Student: Which surface of the UPF0235 protein TEU_07805 does this antibody Fv cover?

The target sequence is: MGAKFLKDTKDGALLLIYVQPKAKKNGIEGVDEWRGRLKVRIQAPPVEGKANREVVKFFSKMLGADVEIVGGETSREKTLLIRGLSAEEVRKKLGL

The starting design is: VH: QVQLQESGPGLVAPSQSLSITCTVSGFSLTDNSVNWVRQPPGKGLEWLGMIAYDGGTAYNSALKSRLSISKDNSKSQVFLKMNSLHTDDTARYYCARFQVGDPSYWGQGTTVTVSS VL: DIVLTQSPASLSASVGETVTITCRASGNIKSRLAWYQQKQGKSPQLLVYYADVLEDGVPSRFSGSGSGTQYSLKINSLQPDDFGSYYCQHLYSYPLTFGGGTKLEIK

Computed backbone of the complex, before any changes:
Amino acid sequence: MGAKFLKDTKDGALLLIYVQPKAKKNGIEGVDEWRGRLKVRIQAPPVEGKANREVVKFFSKMLGADVEIVGGETSREKTLLIRGLSAEEVRKKLGL
Amino acid sequence: QVQLQESGPGLVAPSQSLSITCTVSGFSLTDNSVNWVRQPPGKGLEWLGMIAYDGGTAYNSALKSRLSISKDNSKSQVFLKMNSLHTDDTARYYCARFQVGDPSYWGQGTTVTVSS
Amino acid sequence: DIVLTQSPASLSASVGETVTITCRASGNIKSRLAWYQQKQGKSPQLLVYYADVLEDGVPSRFSGSGSGTQYSLKINSLQPDDFGSYYCQHLYSYPLTFGGGTKLEIK
């Protein structure tokens, strides 16, 4: 059914993530059930702008959609807008 | 559970400085930003500034010259300092965590009265 | 800085009525708008984020809408617990300013 880290909106879906920078490669680690967020590793230094750009690039490529950070630009807990996909479509594409 | 709690001086004389401490629990200051907001009696909410997870700050443009926000990650404390107080600075001061997609978490607020 | 102009400043209504509060931004905030309810003596409580997404636990009679510079909060079938003050806030760019507020009073 619906996951806590995915929400439908008029523009697509909101995807709630928790970012761990300085990874050797980008990847989804799994669901952080305590935070209600998808835990991801990002291959970028913990300089805010660089990690944010890598997050957008990673999810845009994975989901085949326009992705924008709409919340948490200055936080490791971030909210992404996935344009043109429903929460259910995103869930399926993530293999969840 | 996410909680924020403000501790401030109550009464302060004009021209002096205000110092308020926000103690947080249920999350780490290395993961999230904290914001400061005030509300004068019977009036609206005014955003004062914030400190980011990495220590970067942003301030209300009209108050920037008088504001300083800092934190101690290990003590889970965020500090607000405001210099050169006026009676117009009388307000309830909140620390809060908010962003798109999360619940908003606010402290109960602490009232600061600036009066001679 | 983006200014939020909220209207009306005050509003009287009866239980069961439908009301709409508006928030106009001085620049495009790309739907990064939140609505809060504040009861006297209490901290603000989030109702809506990203313009139209309802916070968990908020009754479905509340709804948000809008995009760009024009946003609205609609409250259908007012209940006694809905009276209080309402604020919009944008989360687009610093400073994260609030609207001037709307006081919703029982008629």
């Amino acid at each position: 059914m619906g996951a806590k880290f995915l929400k439908d909106t008029k523009d697509g879906a909101l995807l709630l993530i928790y970012v761990q920078p300085k990874a050797k490669k980008n990847g989804i680690e799994g669901v952080d059930e305590w935070r209600g967020r998808l835990k991801v590793r990002i291959q970028a230094p913990p300089v805010e702008g660089k990690a944010n750009r890598e997050v957008v690039k990673f999810f845009s490529k994975m989901l085949g959609a326009d992705v924008e950070i709409v919340g948490g630009e200055t936080s490791r807990e971030k909210t992404l807008l996935i344009r043109g996909l429903s929460a259910e479509e995103v869930r399926k594409k993530l293999g969840l | 559970q996410v909680q924020l709690q403000e501790s401030g001086p109550g009464l302060v004389a004009p021209s002096q400085s205000l110092s308020i401490t926000c103690t947080v629990s249920g999350f780490s200051l290395t993961d999230n930003s904290v914001n400061w907001v005030r509300q004068p009696p019977g009036k609206g909410l005014e955003w004062l500034g914030m400190i980011a997870y990495d220590g970067g700050t942003a301030y209300n443009s009209a108050l920037k010259s008088r504001l300083s926000i800092s934190k101690d990650n290990s003590k889970s404390q965020v500090f607000l300092k405001m210099n050169s107080l006026h009676t117009d600075d009388t307000a309830r001061y909140y620390c809060a965590r908010f962003q798109v997609g999360d619940p908003s978490y606010w402290g109960q607020g602490t009232t600061v009265t600036v009066s001679s | 800085d983006i200014v939020l102009t909220q209207s009306p400043a005050s509003l009287s209504a009866s239980v069961g009525e439908t009301v709409t509060i508006t928030c106009r931004a001085s620049g495009n905030i790309k739907s990064r708008l939140a609505w809060y309810q504040q009861k006297q003596g209490k901290s603000p409580q989030l109702l809506v984020y990203y313009a139209d997404v309802l916070e968990d636990g908020v009754p479905s009679r509340f709804s948000g809408s809008g995009s760009g510079t024009q946003y609205s909060l609609k409250i259908n079938s007012l209940q006694p617990d809905d009276f209080g003050s309402y604020y919009c806030q944008h989360l687009y760019s610093y400073p994260l300013t609030f609207g001037g507020g709307t006081k919703l009073e029982i008629k």

Tutor: The heavy chain covers the loop from Gly72 to Arg76, the adjoining strands, and Tyr18, Arg35 and Arg37. The light chain lies over Lys7 to Asp11, Leu14 and Val70. Binder residues carry H: or L:, target residues have no prefix, and numbering is sequential along each chain. All structures and binding effects here are computed, not measured.

Student: In CDR-L2, L:Asp52 hydrogen-bonds to Thr9 and rests against Lys10. What does L:D52Q do?

Tutor: It ranks better and becomes the running best. Glutamine packs against both residues and bonds to the Lys10 backbone, probably thanks to its longer reach. L:Tyr50 gains contact with Leu14, while L:Ser31 loses its bond to Lys10.

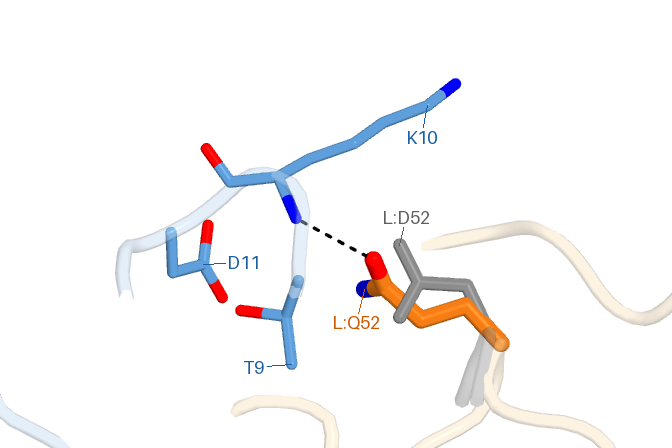
L:D52Q beside Thr9, Lys10 and Asp11, with the old side chain gray, the new one orange and target residues blue. Here and below, any dashes link polar atoms that lie close in one sampled model; a bond that most other predictions lack is treated as absent in the text.

Student: H:Asn32 touches Glu77, H:Gln99 bonds to the Gly72 and Glu77 backbones, and H:Asp102 pairs with Arg37. What about H:N32Y/H:Q99L/H:D102E?

Tutor: This mutant ranks far worse, with no reliable binding pose. Leucine cannot make glutamine's side-chain hydrogen bonds, which may matter, but the three changes cannot be separated.

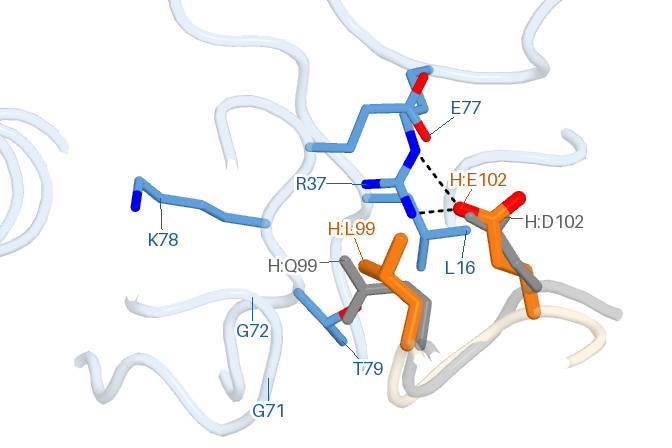
H:Q99L and H:D102E near Arg37, Gly72 and Glu77.

Student: H:N32K/L:Y50Q replaces the asparagine by Glu77 and a tyrosine that packs on Thr9, Leu14 and Val70 and bonds to Asp11. How does it fare?

Tutor: It is predicted to impair binding severely, and its placement is uncertain. Lysine might seem suited to Glu77, but it could be too long, and glutamine lacks the ring's broad packing surface. Either could be responsible.

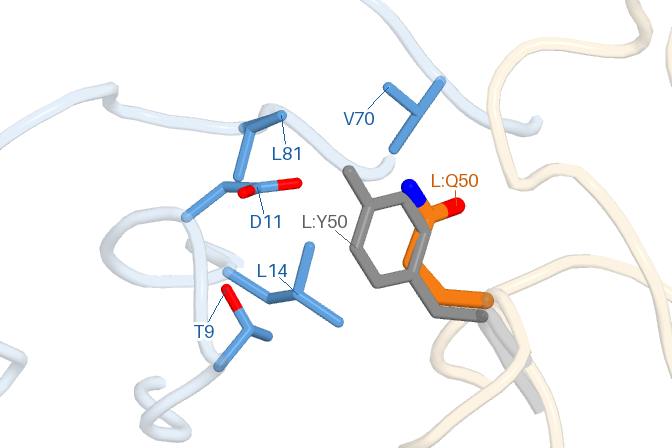
L:Y50Q among Thr9, Asp11, Leu14 and Val70.

Student: And H:N32S alone, at that contact with Glu77?

Tutor: It ranks about the same, so asparagine stays. Serine hydrogen-bonds to Glu77, suggesting that another small polar residue can serve here.

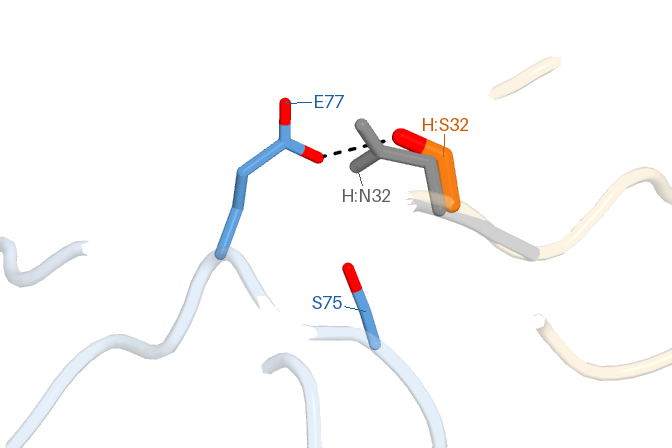
H:N32S next to Ser75 and Glu77.

Student: In CDR-H1, H:Asp31 bonds to Tyr18 and forms salt bridges with Arg35 and Arg76. What happens with H:D31M?

Tutor: The mutant ranks far worse. Methionine keeps the packing on Tyr18 and Arg76 and the backbone bond to Arg76, but loses the salt bridges and the Tyr18 hydrogen bond. Nonpolar contact seems a poor substitute in this basic patch.

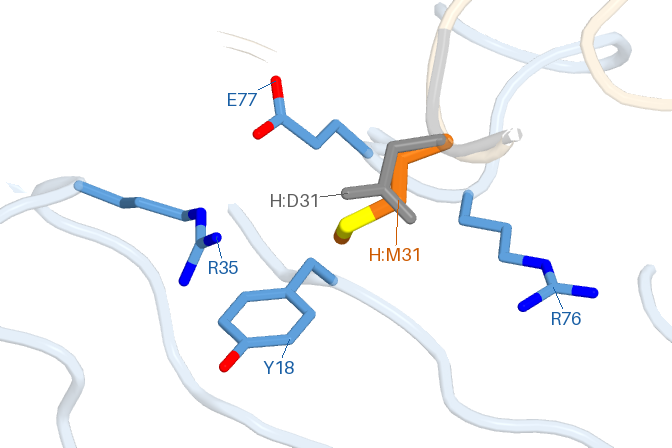
H:D31M facing Tyr18, Arg35 and Arg76.

Student: The framework residue L:Tyr49 leans on Leu14. What about L:Y49V?

Tutor: That ranks worse. Valine makes no lasting target contact, presumably being too short, and a new bond from the H:Gly101 backbone to Lys7 does not compensate.

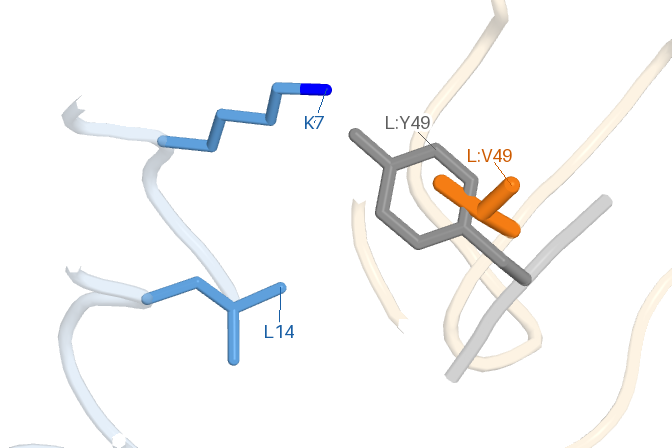
L:Y49V near Lys7 and Leu14.

Student: How does H:D31S do, in place of the aspartate meeting Tyr18, Arg35 and Arg76?

Tutor: It is predicted to impair binding, though less than methionine. Serine keeps a hydrogen bond to Tyr18 but forms no salt bridges. Together, these mutants suggest that both hydrogen bonding and negative charge count here.

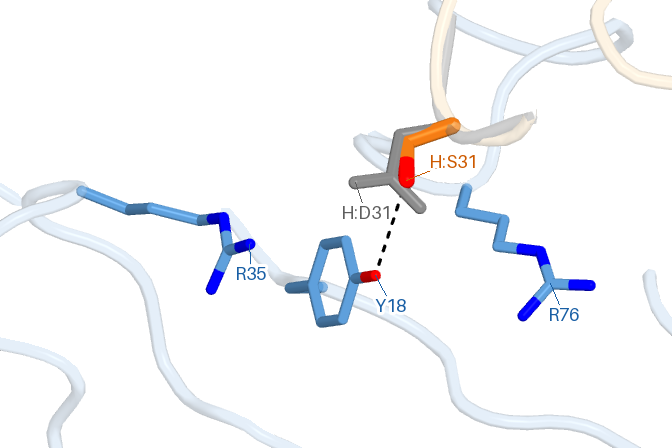
H:D31S with Tyr18, Arg35 and Arg76.

Student: H:Thr30 bonds to Arg76 through its backbone, H:Asn32 touches Glu77, and L:Tyr50 bonds to Asp11. What comes of H:T30V/H:N32D/L:Y50E?

Tutor: It ranks far worse and yields no trustworthy pose. The new acids would sit near Glu77 and Asp11, so repulsion is plausible, though no single change can be blamed.

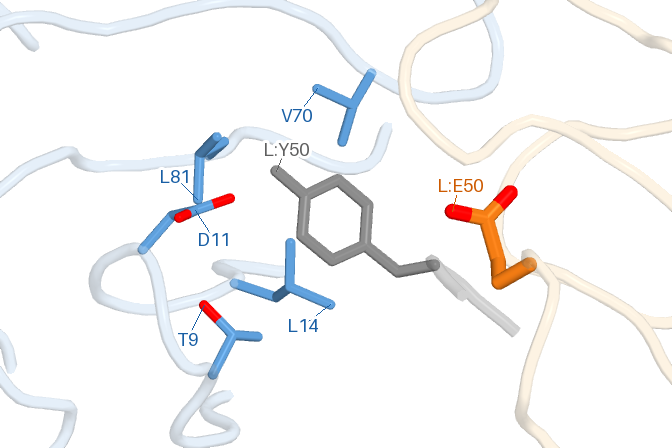
L:Y50E near Thr9, Asp11, Leu14 and Val70.

Student: Consider H:Y53S/H:V100I/L:Q52E. H:Tyr53 lies along Thr74 to Arg76, H:Val100 touches Val70, Gly71 and Thr79, and L:Gln52 meets Thr9 and Lys10.

Tutor: This ranks better, and all three changes enter the running best. Serine gives up the ring's packing but keeps the backbone bond to Thr74 and adds a side-chain bond to that residue's backbone. Isoleucine retains the Val70 packing and the backbone bond to Thr79. Glutamate keeps glutamine's contacts, and L:Ser31 regains Lys10. The added hydrogen bonds or the acid near Lys10 may help, but the credit belongs to the set.

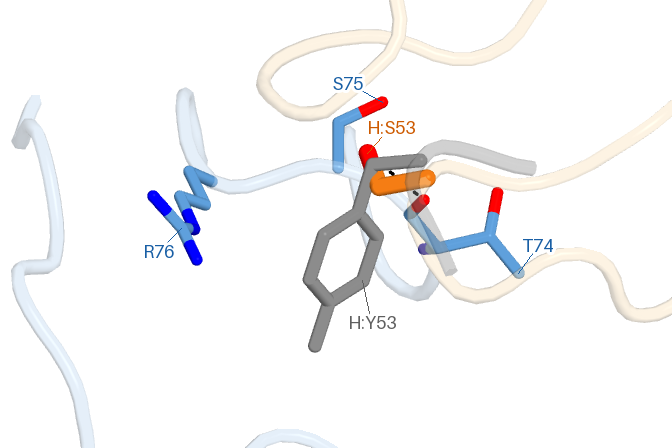
H:Y53S alongside Thr74, Ser75 and Arg76.

Student: H:Asn32 now hydrogen-bonds to Glu77. What does H:N32L do?

Tutor: The mutant ranks far worse. Leucine only packs against Glu77, and neighboring H:Ser33 loses its bonds to Ser75. Since serine is tolerated, the position seems to need a small hydrogen-bond donor.

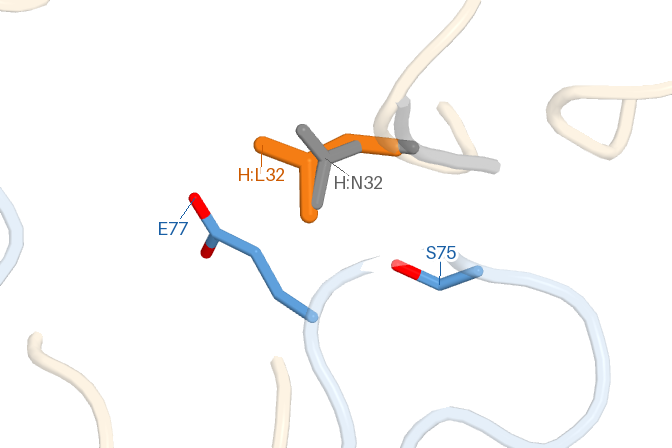
H:N32L beside Ser75 and Glu77.

Student: H:Ser33 bonds to Thr74 and Ser75, while H:Asp54 only grazes Glu48. What about H:S33E/H:D54L?

Tutor: The pair is predicted to improve binding and joins the running best. Glutamate keeps a bond to Thr74 and the backbone bond to Ser75, and leucine packs against Val47 and Glu48. Replacing an acid near Glu48 with nonpolar contact is a likely reason, although neither change appears alone.

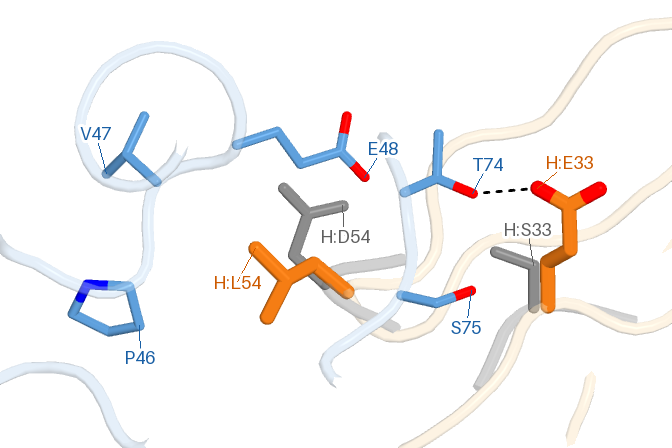
H:S33E and H:D54L with Val47, Glu48, Thr74 and Ser75.

Student: L:Tyr50 now packs against Thr9 and Asp11, still bonding to the latter. And with L:Y50P?

Tutor: It ranks far worse. Proline touches only Leu14, and contacts elsewhere slip, including H:Gln99 with Gly72 and L:Ser31 with Lys10. Losing the ring and hydroxyl probably hurts, and proline may also distort the loop.

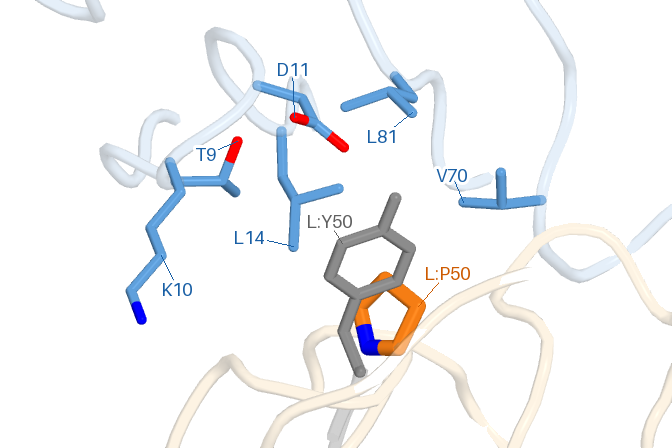
L:Y50P near Thr9, Asp11 and Leu14.

Student: In CDR-H3, H:Q99N shortens the side chain bonding to the Gly72 and Glu77 backbones. Does that matter?

Tutor: Predicted binding is essentially unchanged, and glutamine stays. Asparagine bonds to the same backbones and touches Gly71, so the amide seems to matter more than its exact reach.

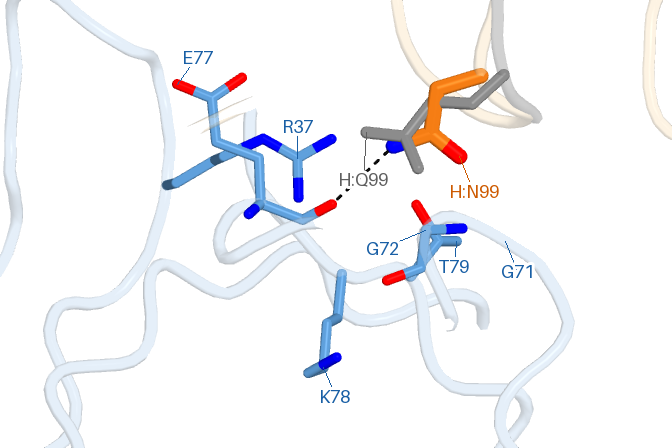
H:Q99N among Gly71, Gly72 and Glu77.

Student: What about H:E33T/H:G101W/H:D102A? H:Glu33 bonds to Thr74 and Ser75, H:Gly101 brushes Leu16 and Thr79, and H:Asp102 pairs with Arg37.

Tutor: It ranks far worse, without a dependable pose. Tryptophan may not fit where glycine sits, and alanine cannot form the salt bridge, but their shares are unknown.

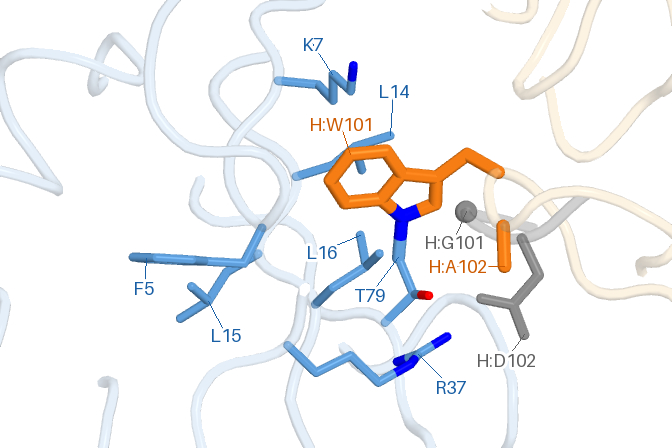
H:G101W and H:D102A near Leu16, Arg37 and Thr79.

Student: H:S53A/H:G101V alters the serine bonded to Thr74 and the glycine by Leu16 and Thr79. What follows?

Tutor: Binding is predicted to be greatly impaired, and the pose is again unresolved. Alanine lacks serine's hydroxyl, while valine could crowd the interface or strain CDR-H3.

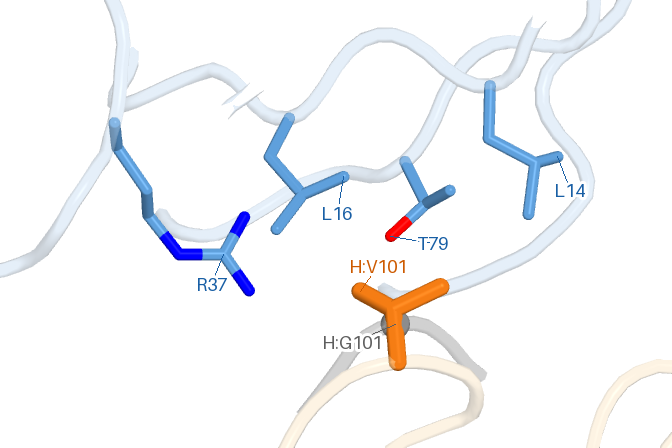
H:G101V beside Leu14, Leu16 and Thr79.

Student: And H:G101S/L:Y50R, changing that glycine and the tyrosine on Thr9 and Asp11?

Tutor: This also ranks far worse, with no convincing placement. Even serine might be too much at H:101, but replacing L:Tyr50 could suffice as an explanation, despite arginine's potential to pair with Asp11.

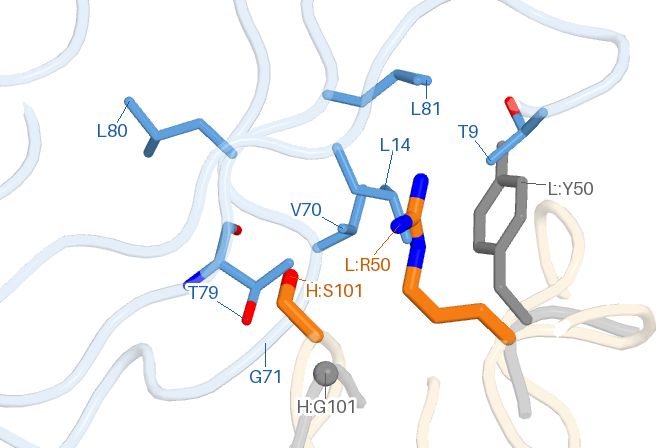
L:Y50R and H:G101S laid onto the earlier design's pose, near Thr9, Leu14, Val70 and Thr79.

Student: In CDR-H2, H:Met50 and H:Ala52 both press against Thr74. How does H:M50H/H:A52L fare?

Tutor: It ranks far worse. Histidine has no stable target contact. Leucine still touches Thr74, but the backbone bonds from H:Ser53 to Thr74 and from H:Glu33 to Ser75 disappear. The extra bulk may displace the target loop, though the histidine could contribute too.

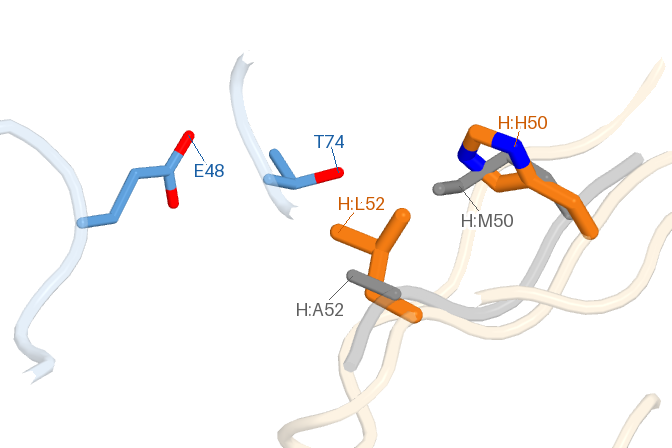
H:A52L and H:M50H around Thr74, with Glu48.

Student: H:Asp31 meets Tyr18 and Arg35, H:Ser53 bonds to Thr74, and L:Arg32 packs on Val70 and pairs with Glu73. What about H:D31E/H:S53P/L:R32A?

Tutor: The mutant ranks worse. Glutamate preserves aspartate's interactions, but proline only packs against Thr74, and alanine loses touch with the target. The lost hydrogen bonds and salt bridge are the likelier causes, though neither loss is isolated.

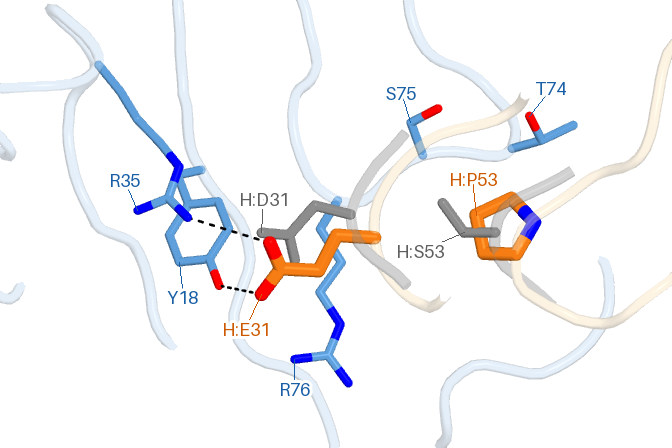
H:D31E and H:S53P with Tyr18, Arg35, Thr74 and Arg76.

Student: Which design is best overall?

Tutor: The one carrying H:S33E/H:Y53S/H:D54L/H:V100I/L:D52E. It ranks far better than the start, and its predicted interface is confident.

Its sequence is: VH: QVQLQESGPGLVAPSQSLSITCTVSGFSLTDNEVNWVRQPPGKGLEWLGMIASLGGTAYNSALKSRLSISKDNSKSQVFLKMNSLHTDDTARYYCARFQIGDPSYWGQGTTVTVSS VL: DIVLTQSPASLSASVGETVTITCRASGNIKSRLAWYQQKQGKSPQLLVYYAEVLEDGVPSRFSGSGSGTQYSLKINSLQPDDFGSYYCQHLYSYPLTFGGGTKLEIK

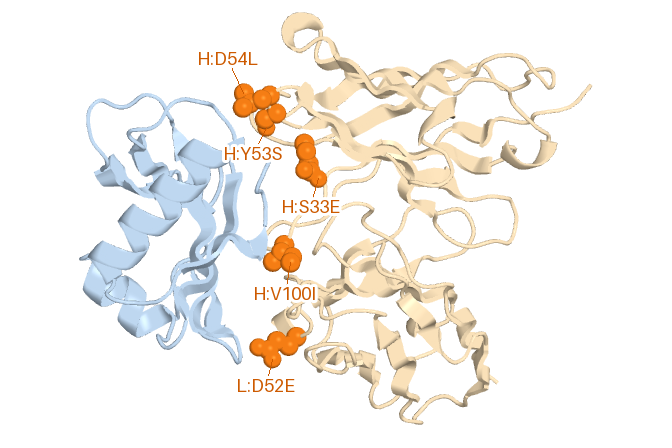
The final complex, with the target pale blue, the binder pale orange and side chains that differ from the start as orange spheres.

Student: So what does this target want from a binder?

Tutor: The predictions favor a close polar fit along Gly72 to Glu77: a small hydrogen-bond donor at H:32, an amide at H:99, and an acid at H:31 facing Tyr18 and Arg35. H:Met50 and H:Ala52 cradle Thr74, while H:Arg97, H:Asp102 and L:Arg32 pair with Glu77, Arg37 and Glu73. In the light chain, they favor tyrosines at L:49 and L:50, and glutamine or glutamate at L:52 to reach the Lys10 backbone. H:Glu33 and H:Ser53 at Thr74, H:Leu54 at Val47 and H:Ile100 at Val70 are favored, but only as parts of combinations.

They argue against nonpolar residues at H:31 and H:32 and against removing either tyrosine. Added bulk at H:52 or H:101 also looks risky, although that evidence comes only from mutants with several changes.